# An antibody Fv against a DUF1858 domain

The surface covered by this antibody Fv combined a loop rich in aromatic residues with neighbouring helices bearing acidic and hydrophobic side chains. It belonged to a DUF1858 domain-containing protein from a Chloroflexota bacterium. Binding was never measured: every structure and outcome below was computed.

Target sequence: MARRMRITRKTRIEDILDRYPHAVAVLDEFGVYFDPFTYVNLKATVEEAAGYNAVKDHKAFLHALQKAVDNPPPKE

Starting Fv: VH: EVQLQQSGPELVKPGASVKVSCKASGYDITKYGTYWVKQNHGESLEWIAYINPKDDNLFYNQKFQGKATVTLDKSSSTAFMHLNSLTSEDSAVYYCARFTSSRGFWGQGTLVTVSA VL: QAVVTQESALTTSPGETVTLTCRSSTGAITMDNWVNWVQEKPDHLFSGLIGVTSIRYPGVPARFSGSLTGDKAVLTITGAQTEDEAIYFCALFYDNQWVFGGGTKLTVL

A model of the two together, with the target as the first chain:
């Protein structure tokens, strides 16, 4: 069994996406996204990204990220 | 479901102006940037502008400065692009789009025809 | 100003692997160019495929992948399908500007 990442408020967004790129959909759902004009969120922790983007429910955000990590899509 | 629905085709005379609308549904337009793109006759694409409501960030392709003005009406979830002083070179299909690290949604396009 | 160059046309067959390339006049394409791949199907139907060089958008089939190879950005379709017949554009970000390539028309016979 591959060890799943435990998502905390201190986990960096880029570390989540490095192992679980499908989690980008959760980020987008909560208004946390990247383009060259808004790159700052990649280097942020979960709590920093939630604060910067005014995520209303930080616990829901954190739980959604953990759920995505726990349920990876099938390979290929 | 995310949708970007654009206003209908425009047939205008040289020297006129047109305002293309792009209504977003299925997401909060005030949270994401909106791109505007021109598709010329020969299929080529040109980026026009970007507007991000979070920081009032406006970026224009230098080629379109003075030609295009983009705005956002938060209350109606609608982005707008105004093109002024139209010539036949402005005849094209114009798109709004949201393309980020996680999404790549495009509007259906708005045909603008400038004819004498 | 950057000029972005793509093959004008490619032909492939169902089940084959095809590689579309994207080159910049300014030099090697890197992660700082935020490469985006877009598909245009008939009647101006545009869909994003890949952002940030290699991130496949939700709902995009797994046969599409993006990468950097040598100096180029590459879109690979592993096991092409007839519905993949379309025009494919790459876009690069450089100096606060987005620049599109000329597009590659892919025919699947």
């Amino acid at each position: 069994m591959a060890r799943r990442m435990r998502i905390t408020r201190k986990t960096r967004i880029e570390d989540i996406l490095d192992r679980y790129p499908h989690a980008v959909a959760v980020l987008d759902e909560f208004g946390v996204y990247f383009d060259p004009f808004t790159y700052v969120n990649l280097k942020a922790t979960v709590e920093e990204a939630a604060g910067y983007n005014a995520v209303k429910d930080h616990k829901a955000f954190l739980h959604a990220l953990q759920k995505a990590v726990d349920n990876p899509p099938p390979k290929e | 479901e995310v949708q970007l629905q654009q206003s209908g085709p425009e047939l205008v005379k040289p020297g006129a102006s047109v305002k293309v609308s792009c209504k977003a549904s299925g997401y909060d337009i005030t949270k994401y940037g909106t791109y505007w793109v021109k598709q010329n006759h020969g299929e080529s694409l040109e980026w026009i502008a970007y507007i991000n409501p979070k920081d009032d960030n406006l970026f224009y392709n230098q080629k379109f400065q003075g030609k295009a003005t983009v705005t956002l009406d938060k209350s109606s979830s609608t982005a707008f692009m105004h093109l002024n002083s139209l010539t036949s070179e402005d005849s094209a299909v114009y798109y709004c789009a949201r393309f980020t690290s996680s999404r790549g949604f495009w509007g259906q396009g708005t045909l603008v025809t400038v004819s004498a | 100003q950057a000029v972005v160059t793509q093959e004008s046309a490619l032909t492939t067959s169902p089940g084959e692997t095809v590689t579309l390339t994207c080159r910049s006049s300014t030099g090697a394409i890197t992660m700082d160019n935020w490469v985006n791949w877009v598909q245009e199907k008939p009647d101006h139907l545009f869909s994003g495929l890949i952002g940030v060089t290699s991130i496949r958008y939700p709902g995009v089939p797994a046969r599409f992948s993006g990468s950097l190879t040598g100096d180029k950005a590459v879109l690979t379709i592993t096991g092409a399908q007839t519905e993949d017949e379309a025009i494919y554009f790459c876009a690069l970000f450089y100096d606060n500007q987005w620049v599109f390539g000329g597009g590659t028309k892919l025919t699947v016979l």

The prefixes H: and L: mark the binder's heavy and light chains, and unprefixed residues belong to the target. Numbering is sequential along each chain and follows no antibody scheme.

At the start, CDR-H3 lay against V24, D28, Y33 and F34, while aromatic side chains from both chains surrounded P36 and F37. Each candidate was built on, and compared with, the best design so far, called the baseline.

## The loop from Y33 to Y39

The first candidate, H:G33F, was predicted to impair binding. The CDR-H1 glycine had made a backbone hydrogen bond to Y33. With phenylalanine the complex could not be modelled reliably, perhaps because so close an approach left no room for a ring.

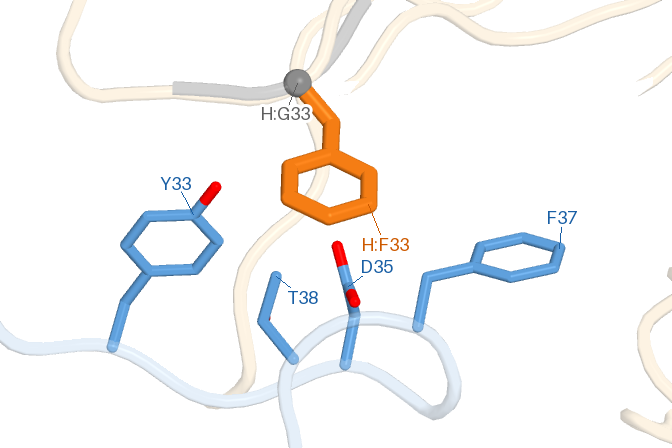
H:G33F laid onto the earlier pose near Y33, D35, F37 and T38, with the old side chain gray, the new one orange and target residues blue. Here and below, any dashes link polar atoms that lie close in one sampled model; the text counts only contacts that most of the models share.

L:W34F/L:Y94S left predicted binding about the same. In CDR-L1, tryptophan had rested against F34, D35, P36 and Y39, whereas phenylalanine met P36 and L42. Position L:94 stayed clear of the target. Elsewhere, H:R98 lost its salt bridge to D28 and L:D32 gained one to K43, so gains may have offset losses. The baseline was kept.

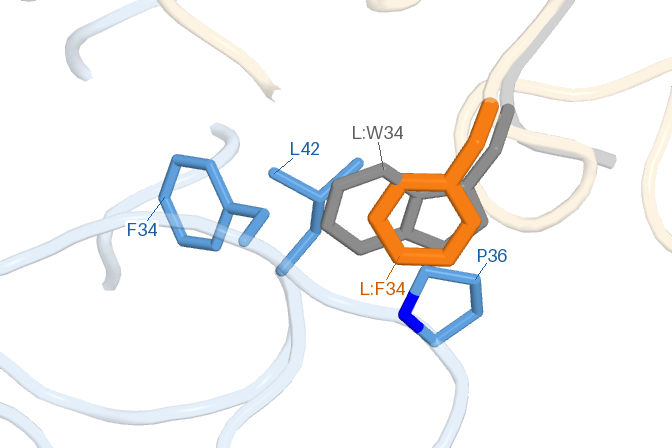
L:W34F beside F34, P36 and L42, with the old binder laid onto the new pose.

The pair H:Y35V/L:W34G was predicted to weaken binding. It removed the CDR-H1 ring that touched F37 along with the tryptophan beside P36, and no dependable pose emerged. Lost aromatic surface was a plausible cause, although neither swap was tested alone.

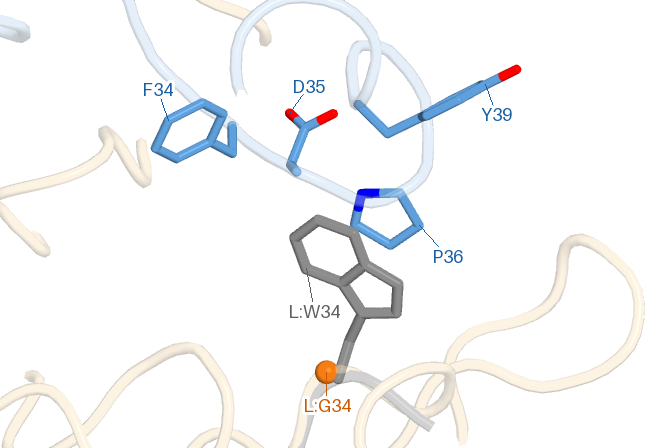
L:W34G laid onto the earlier pose, with F34, D35, P36 and Y39.

Predicted binding also fell with H:G33L/L:W34I. Again the binder's placement was uncertain, leaving no new contacts to interpret. The result fitted a lack of space at H:33, but replacing the broad tryptophan ring with a branched chain could also have mattered.

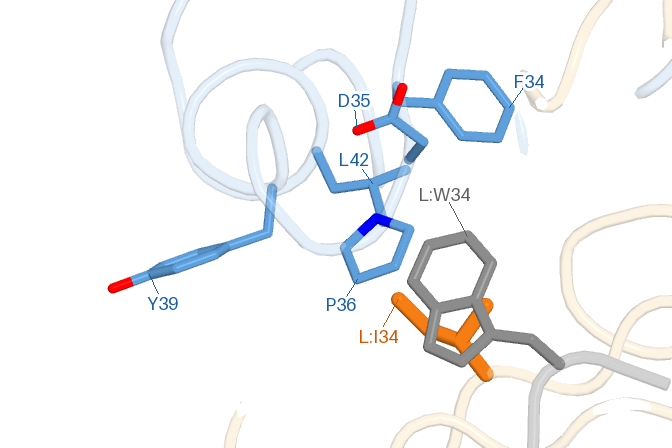
L:W34I near F34, D35, P36, Y39 and L42.

## CDR-H3 beside F34

H:F99K/H:S101F made no appreciable difference to predicted binding. H:F99 had only grazed D35, and the lysine formed a salt bridge with D28 and leaned on Y33. However, H:S101 had hydrogen-bonded to the backbone of F34, and its replacement found no lasting partner. The two effects may have cancelled, and the pair was not retained.

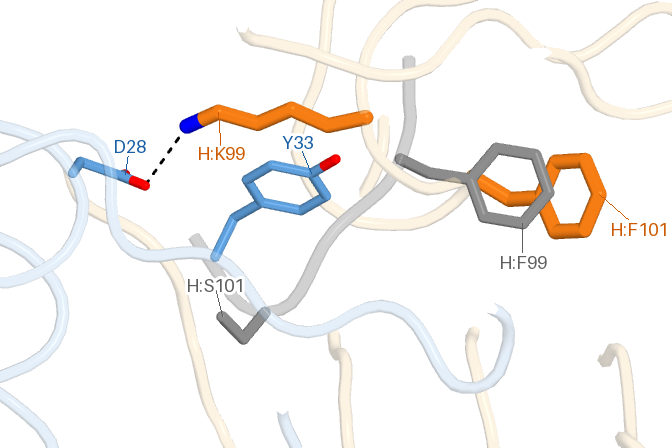
H:F99K/H:S101F with D28 and Y33, the old binder laid onto the new pose.

With H:S101G/L:N96F, the prediction was again essentially unchanged. Glycine gave up the serine's hydrogen bonds and merely brushed F34, while the new CDR-L3 ring settled against F37, which the asparagine had hardly reached. That contact may have compensated, but the starting design remained the baseline.

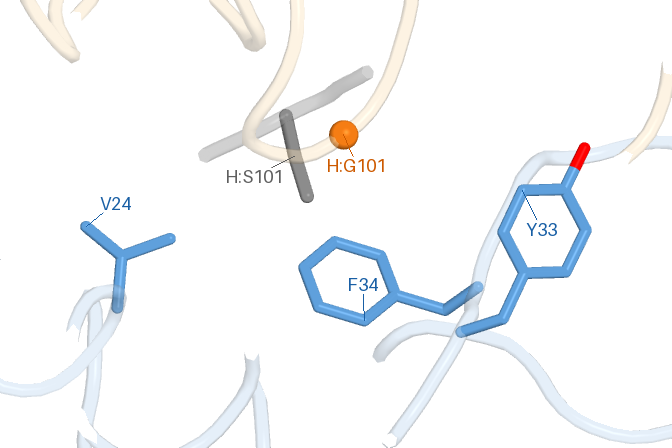
H:S101G near V24, Y33 and F34.

H:S101I was predicted to improve binding. Isoleucine kept the backbone-to-backbone hydrogen bond with F34 and replaced the serine hydroxyl with a hydrocarbon side chain nestled among L17, F34 and L42. Burying this nonpolar patch probably explained the gain, though contacts also shifted elsewhere: H:K54 engaged Y52, and H:N52 lost its hydrogen bond to Y33. This candidate became the baseline.

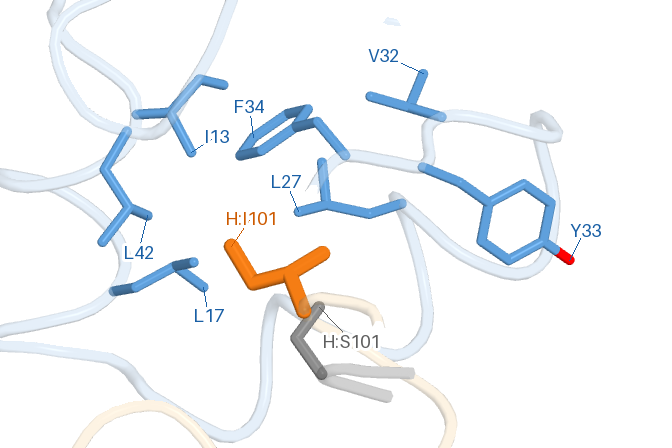
H:S101I among I13, L17, L27, V32, Y33, F34 and L42.

## The D18 helix and the flanking loops

Next, H:Y32L/L:S54K was predicted to strengthen binding. In CDR-H1, leucine touched Y33 just as tyrosine had. In CDR-L2, serine had made no regular contact, but the longer, positive lysine formed a salt bridge with D18 and a hydrogen bond to its backbone. That pairing was the likelier source of the gain, although it was not isolated. Both swaps were carried forward.

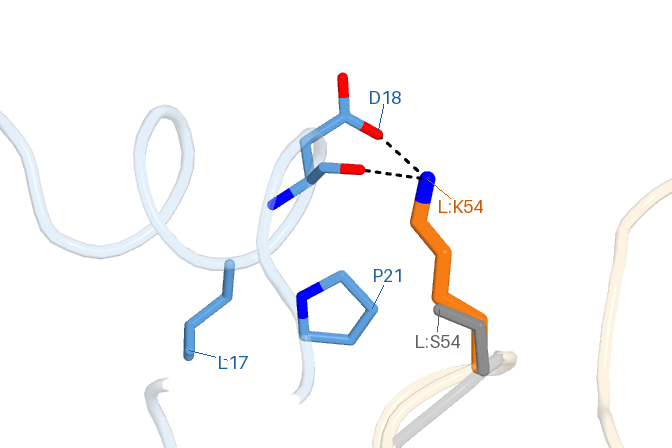
L:S54K beside L17, D18 and P21.

H:Y50N was predicted to impair binding. The CDR-H2 tyrosine had hydrogen-bonded to D35 while lying against both D35 and F37. Asparagine retained only the F37 contact, and H:D55 lost a hydrogen bond to Y52. Although polar, the shorter side chain apparently could not replace the reach and flat surface of tyrosine.

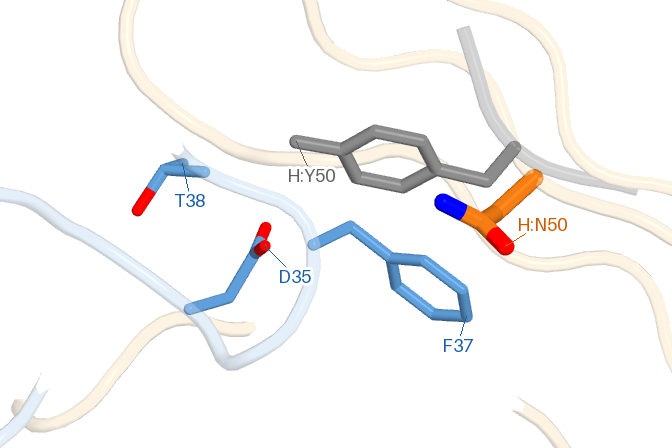
H:Y50N with D35, F37 and T38.

For H:L32F/L:D32L, predicted binding held level. The heavy-chain residue still touched Y33. In CDR-L1, leucine removed a negative charge near E14 and made contact with E14, L42 and K43, while H:S102 lost its packing against D28. The apparently better fit in CDR-L1 brought no net benefit, and the baseline stood.

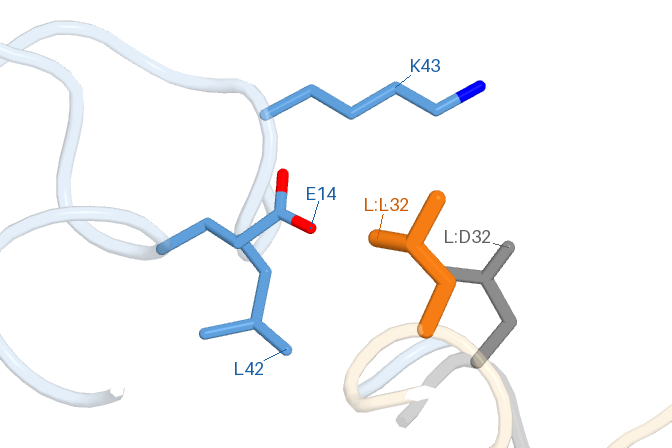
L:D32L near E14, L42 and K43.

A large loss of binding was predicted for H:D55I/H:R103A. In CDR-H2, the aspartate's hydrogen bond to Y52 gave way to an isoleucine contact with T38. In CDR-H3, alanine could not reach D28, with which arginine had formed a salt bridge. Polar links thus disappeared at separate parts of the site, and either loss could have dominated.

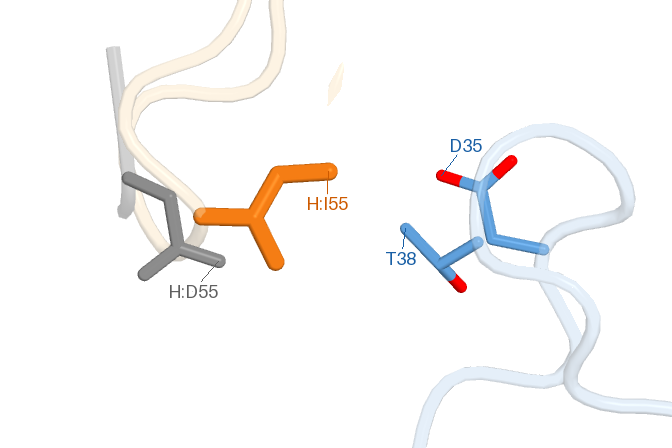
H:D55I beside D35 and T38, with the old binder laid onto the new pose.

## The D28 side and the rims

H:I101S/H:R103Y was predicted to reduce binding. Serine restored its hydrogen bonding to F34 but abandoned L17 and L27, which isoleucine touched in this baseline. Tyrosine exchanged the arginine's salt bridge for a hydrogen bond to D28 and lay against D28 and Y33. Since H:S101I alone had been favourable, its reversal was the more likely cause.

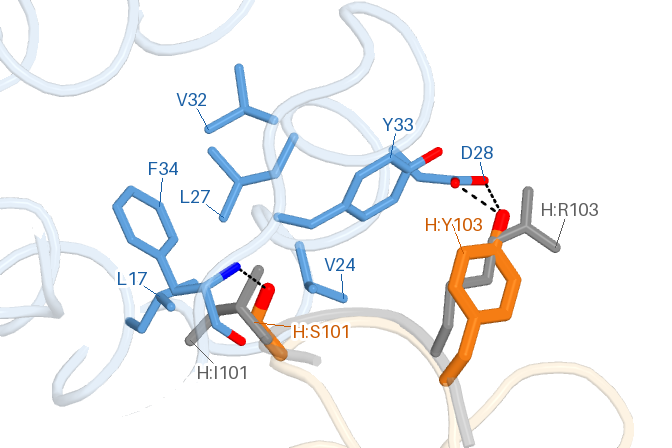
H:I101S/H:R103Y with L17, V24, L27, D28, Y33 and F34.

The conservative pair H:I101M/L:K54R was also predicted to impair binding. Arginine reproduced the lysine's interactions with D18. Methionine kept L27, F34 and the backbone hydrogen bond, but traded L17 for V24 and L42. Elsewhere, L:V52 left L42 and H:K54 lost its bond to the Y52 backbone. A flexible chain may have suited the patch less well than a branched one, though the contacts did not settle this.

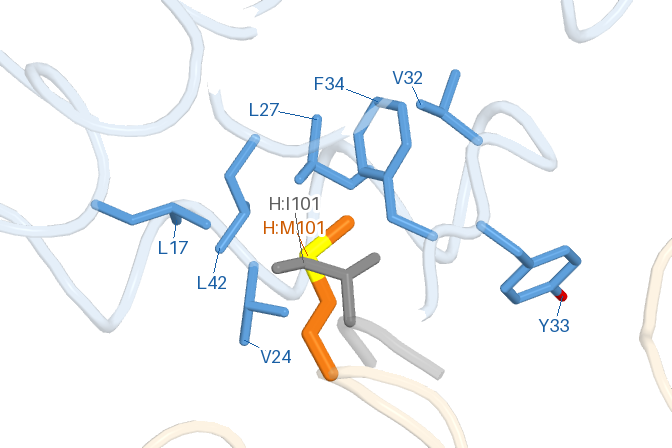
H:I101M among L17, V24, L27, F34 and L42.

Improved binding was predicted for H:T100D/L:M31R. Position H:100 only skimmed Y33, F34 and D35, before and after. In CDR-L1, methionine had scarcely reached L42, whereas arginine formed salt bridges with E14, D15 and D18. A long, positive side chain complemented this acidic cluster and probably outweighed the loss of a hydrogen bond from H:S102 to D28. The swaps were untested separately, and both entered the baseline.

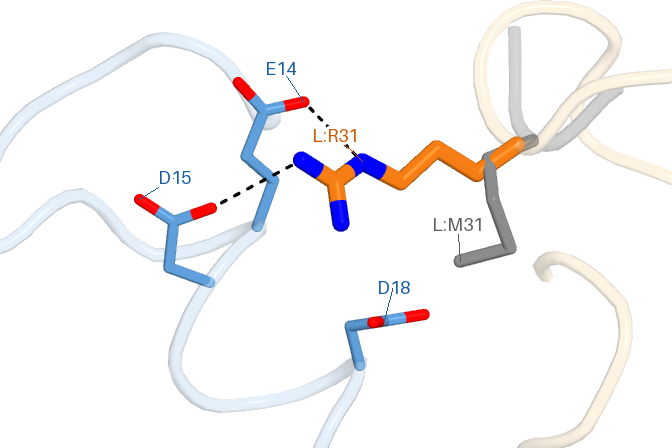
L:M31R facing E14, D15 and D18.

H:S102M/L:D32W was predicted to impair binding severely. Methionine added V24 to the serine's contact with D28. Tryptophan lay against E14, L42 and K43, removing the aspartate's unfavourable proximity to E14 but also its salt bridge to K43. CDR-H2 meanwhile lost hydrogen bonds to the backbones of Y39 and Y52, suggesting that the added bulk had shifted the binder.

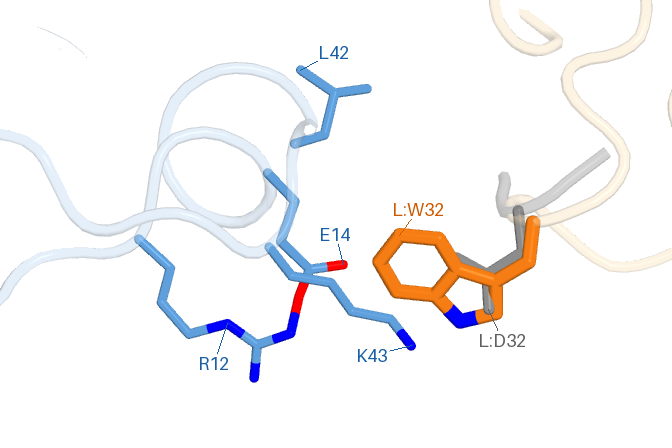
L:D32W near R12, E14, L42 and K43.

On its own, H:S102K caused a steep fall in predicted binding. Where serine had simply touched D28, lysine made a salt bridge with it, contacted V24 and L27, and hydrogen-bonded to the backbone of V32. These richer contacts did not explain the outcome. Taken with the methionine candidate, it suggested that long side chains were costly in this position.

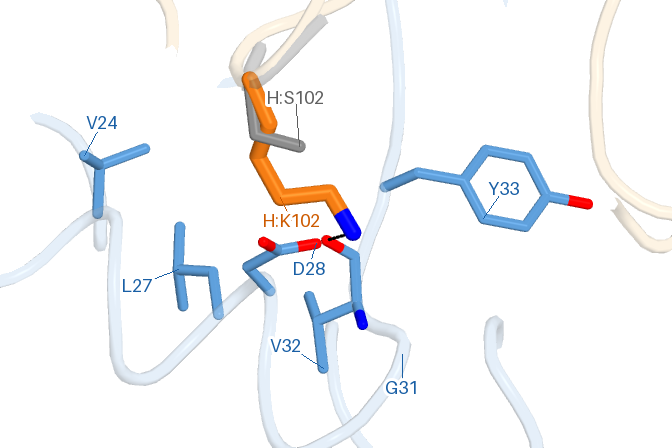
H:S102K among V24, L27, D28, G31, V32 and Y33.

H:N57L/H:R103Y was predicted to improve binding. In CDR-H2, leucine gave up the asparagine's hydrogen bond to the F37 backbone and rested against T38 and Y39. Tyrosine again replaced the D28 salt bridge with a hydrogen bond and packed against D28 and Y33, this time with H:I101 in place. Added nonpolar contact at both sites may have helped, but the credit could not be divided. Both swaps were kept.

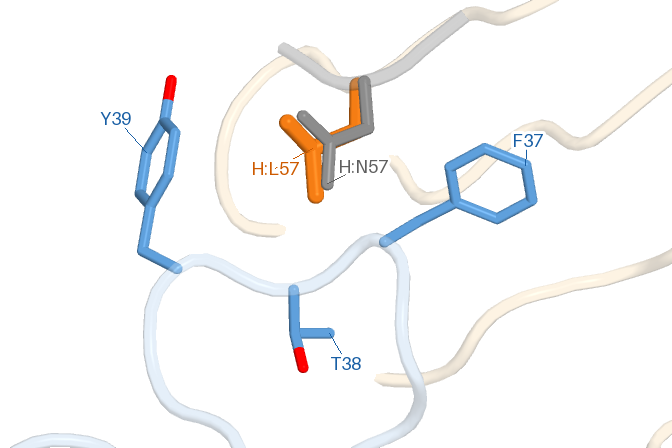
H:N57L beside F37, T38 and Y39.

## The whole interface

That last candidate was the best overall, with a confidently modelled interface and far better predicted binding than the start. It carried H:Y32L/H:N57L/H:T100D/H:S101I/H:R103Y and L:M31R/L:S54K.

Final Fv: VH: EVQLQQSGPELVKPGASVKVSCKASGYDITKLGTYWVKQNHGESLEWIAYINPKDDLLFYNQKFQGKATVTLDKSSSTAFMHLNSLTSEDSAVYYCARFDISYGFWGQGTLVTVSA VL: QAVVTQESALTTSPGETVTLTCRSSTGAITRDNWVNWVQEKPDHLFSGLIGVTKIRYPGVPARFSGSLTGDKAVLTITGAQTEDEAIYFCALFYDNQWVFGGGTKLTVL

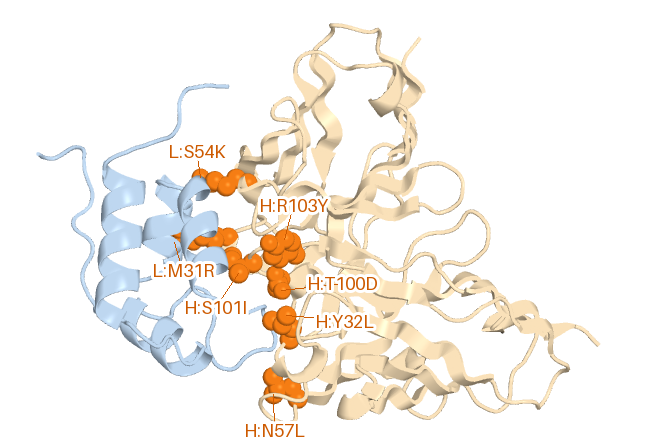
The final complex, with the target pale blue, the binder pale orange and side chains that differ from the start as orange spheres.

The predictions favoured an aromatic cradle for the loop from F34 to F37, supplied by H:Y35, H:W47, H:Y50, H:F59, L:W34, L:F93 and L:W98, with H:Y50 also hydrogen-bonding to D35. Beside it, they favoured isoleucine at H:101, covering L17 and F34 while keeping the backbone hydrogen bond.

At the rims, the preferred designs presented long, positive side chains at L:31 and L:54 to the E14, D15 and D18 cluster, and leucine at H:57 to T38 and Y39. They also kept a hydrogen-bonding partner for Y52 at H:55 and for D28 at H:103, where tyrosine could cover Y33 as well. These preferences rested on paired swaps and were less certain.

The predictions argued against enlarging H:G33 or H:S102, shortening H:Y50, and stripping aromatic rings from around P36 and F37. They supported positive charge at the acidic rim, but at H:102 a small side chain was favoured even over one that made a new salt bridge.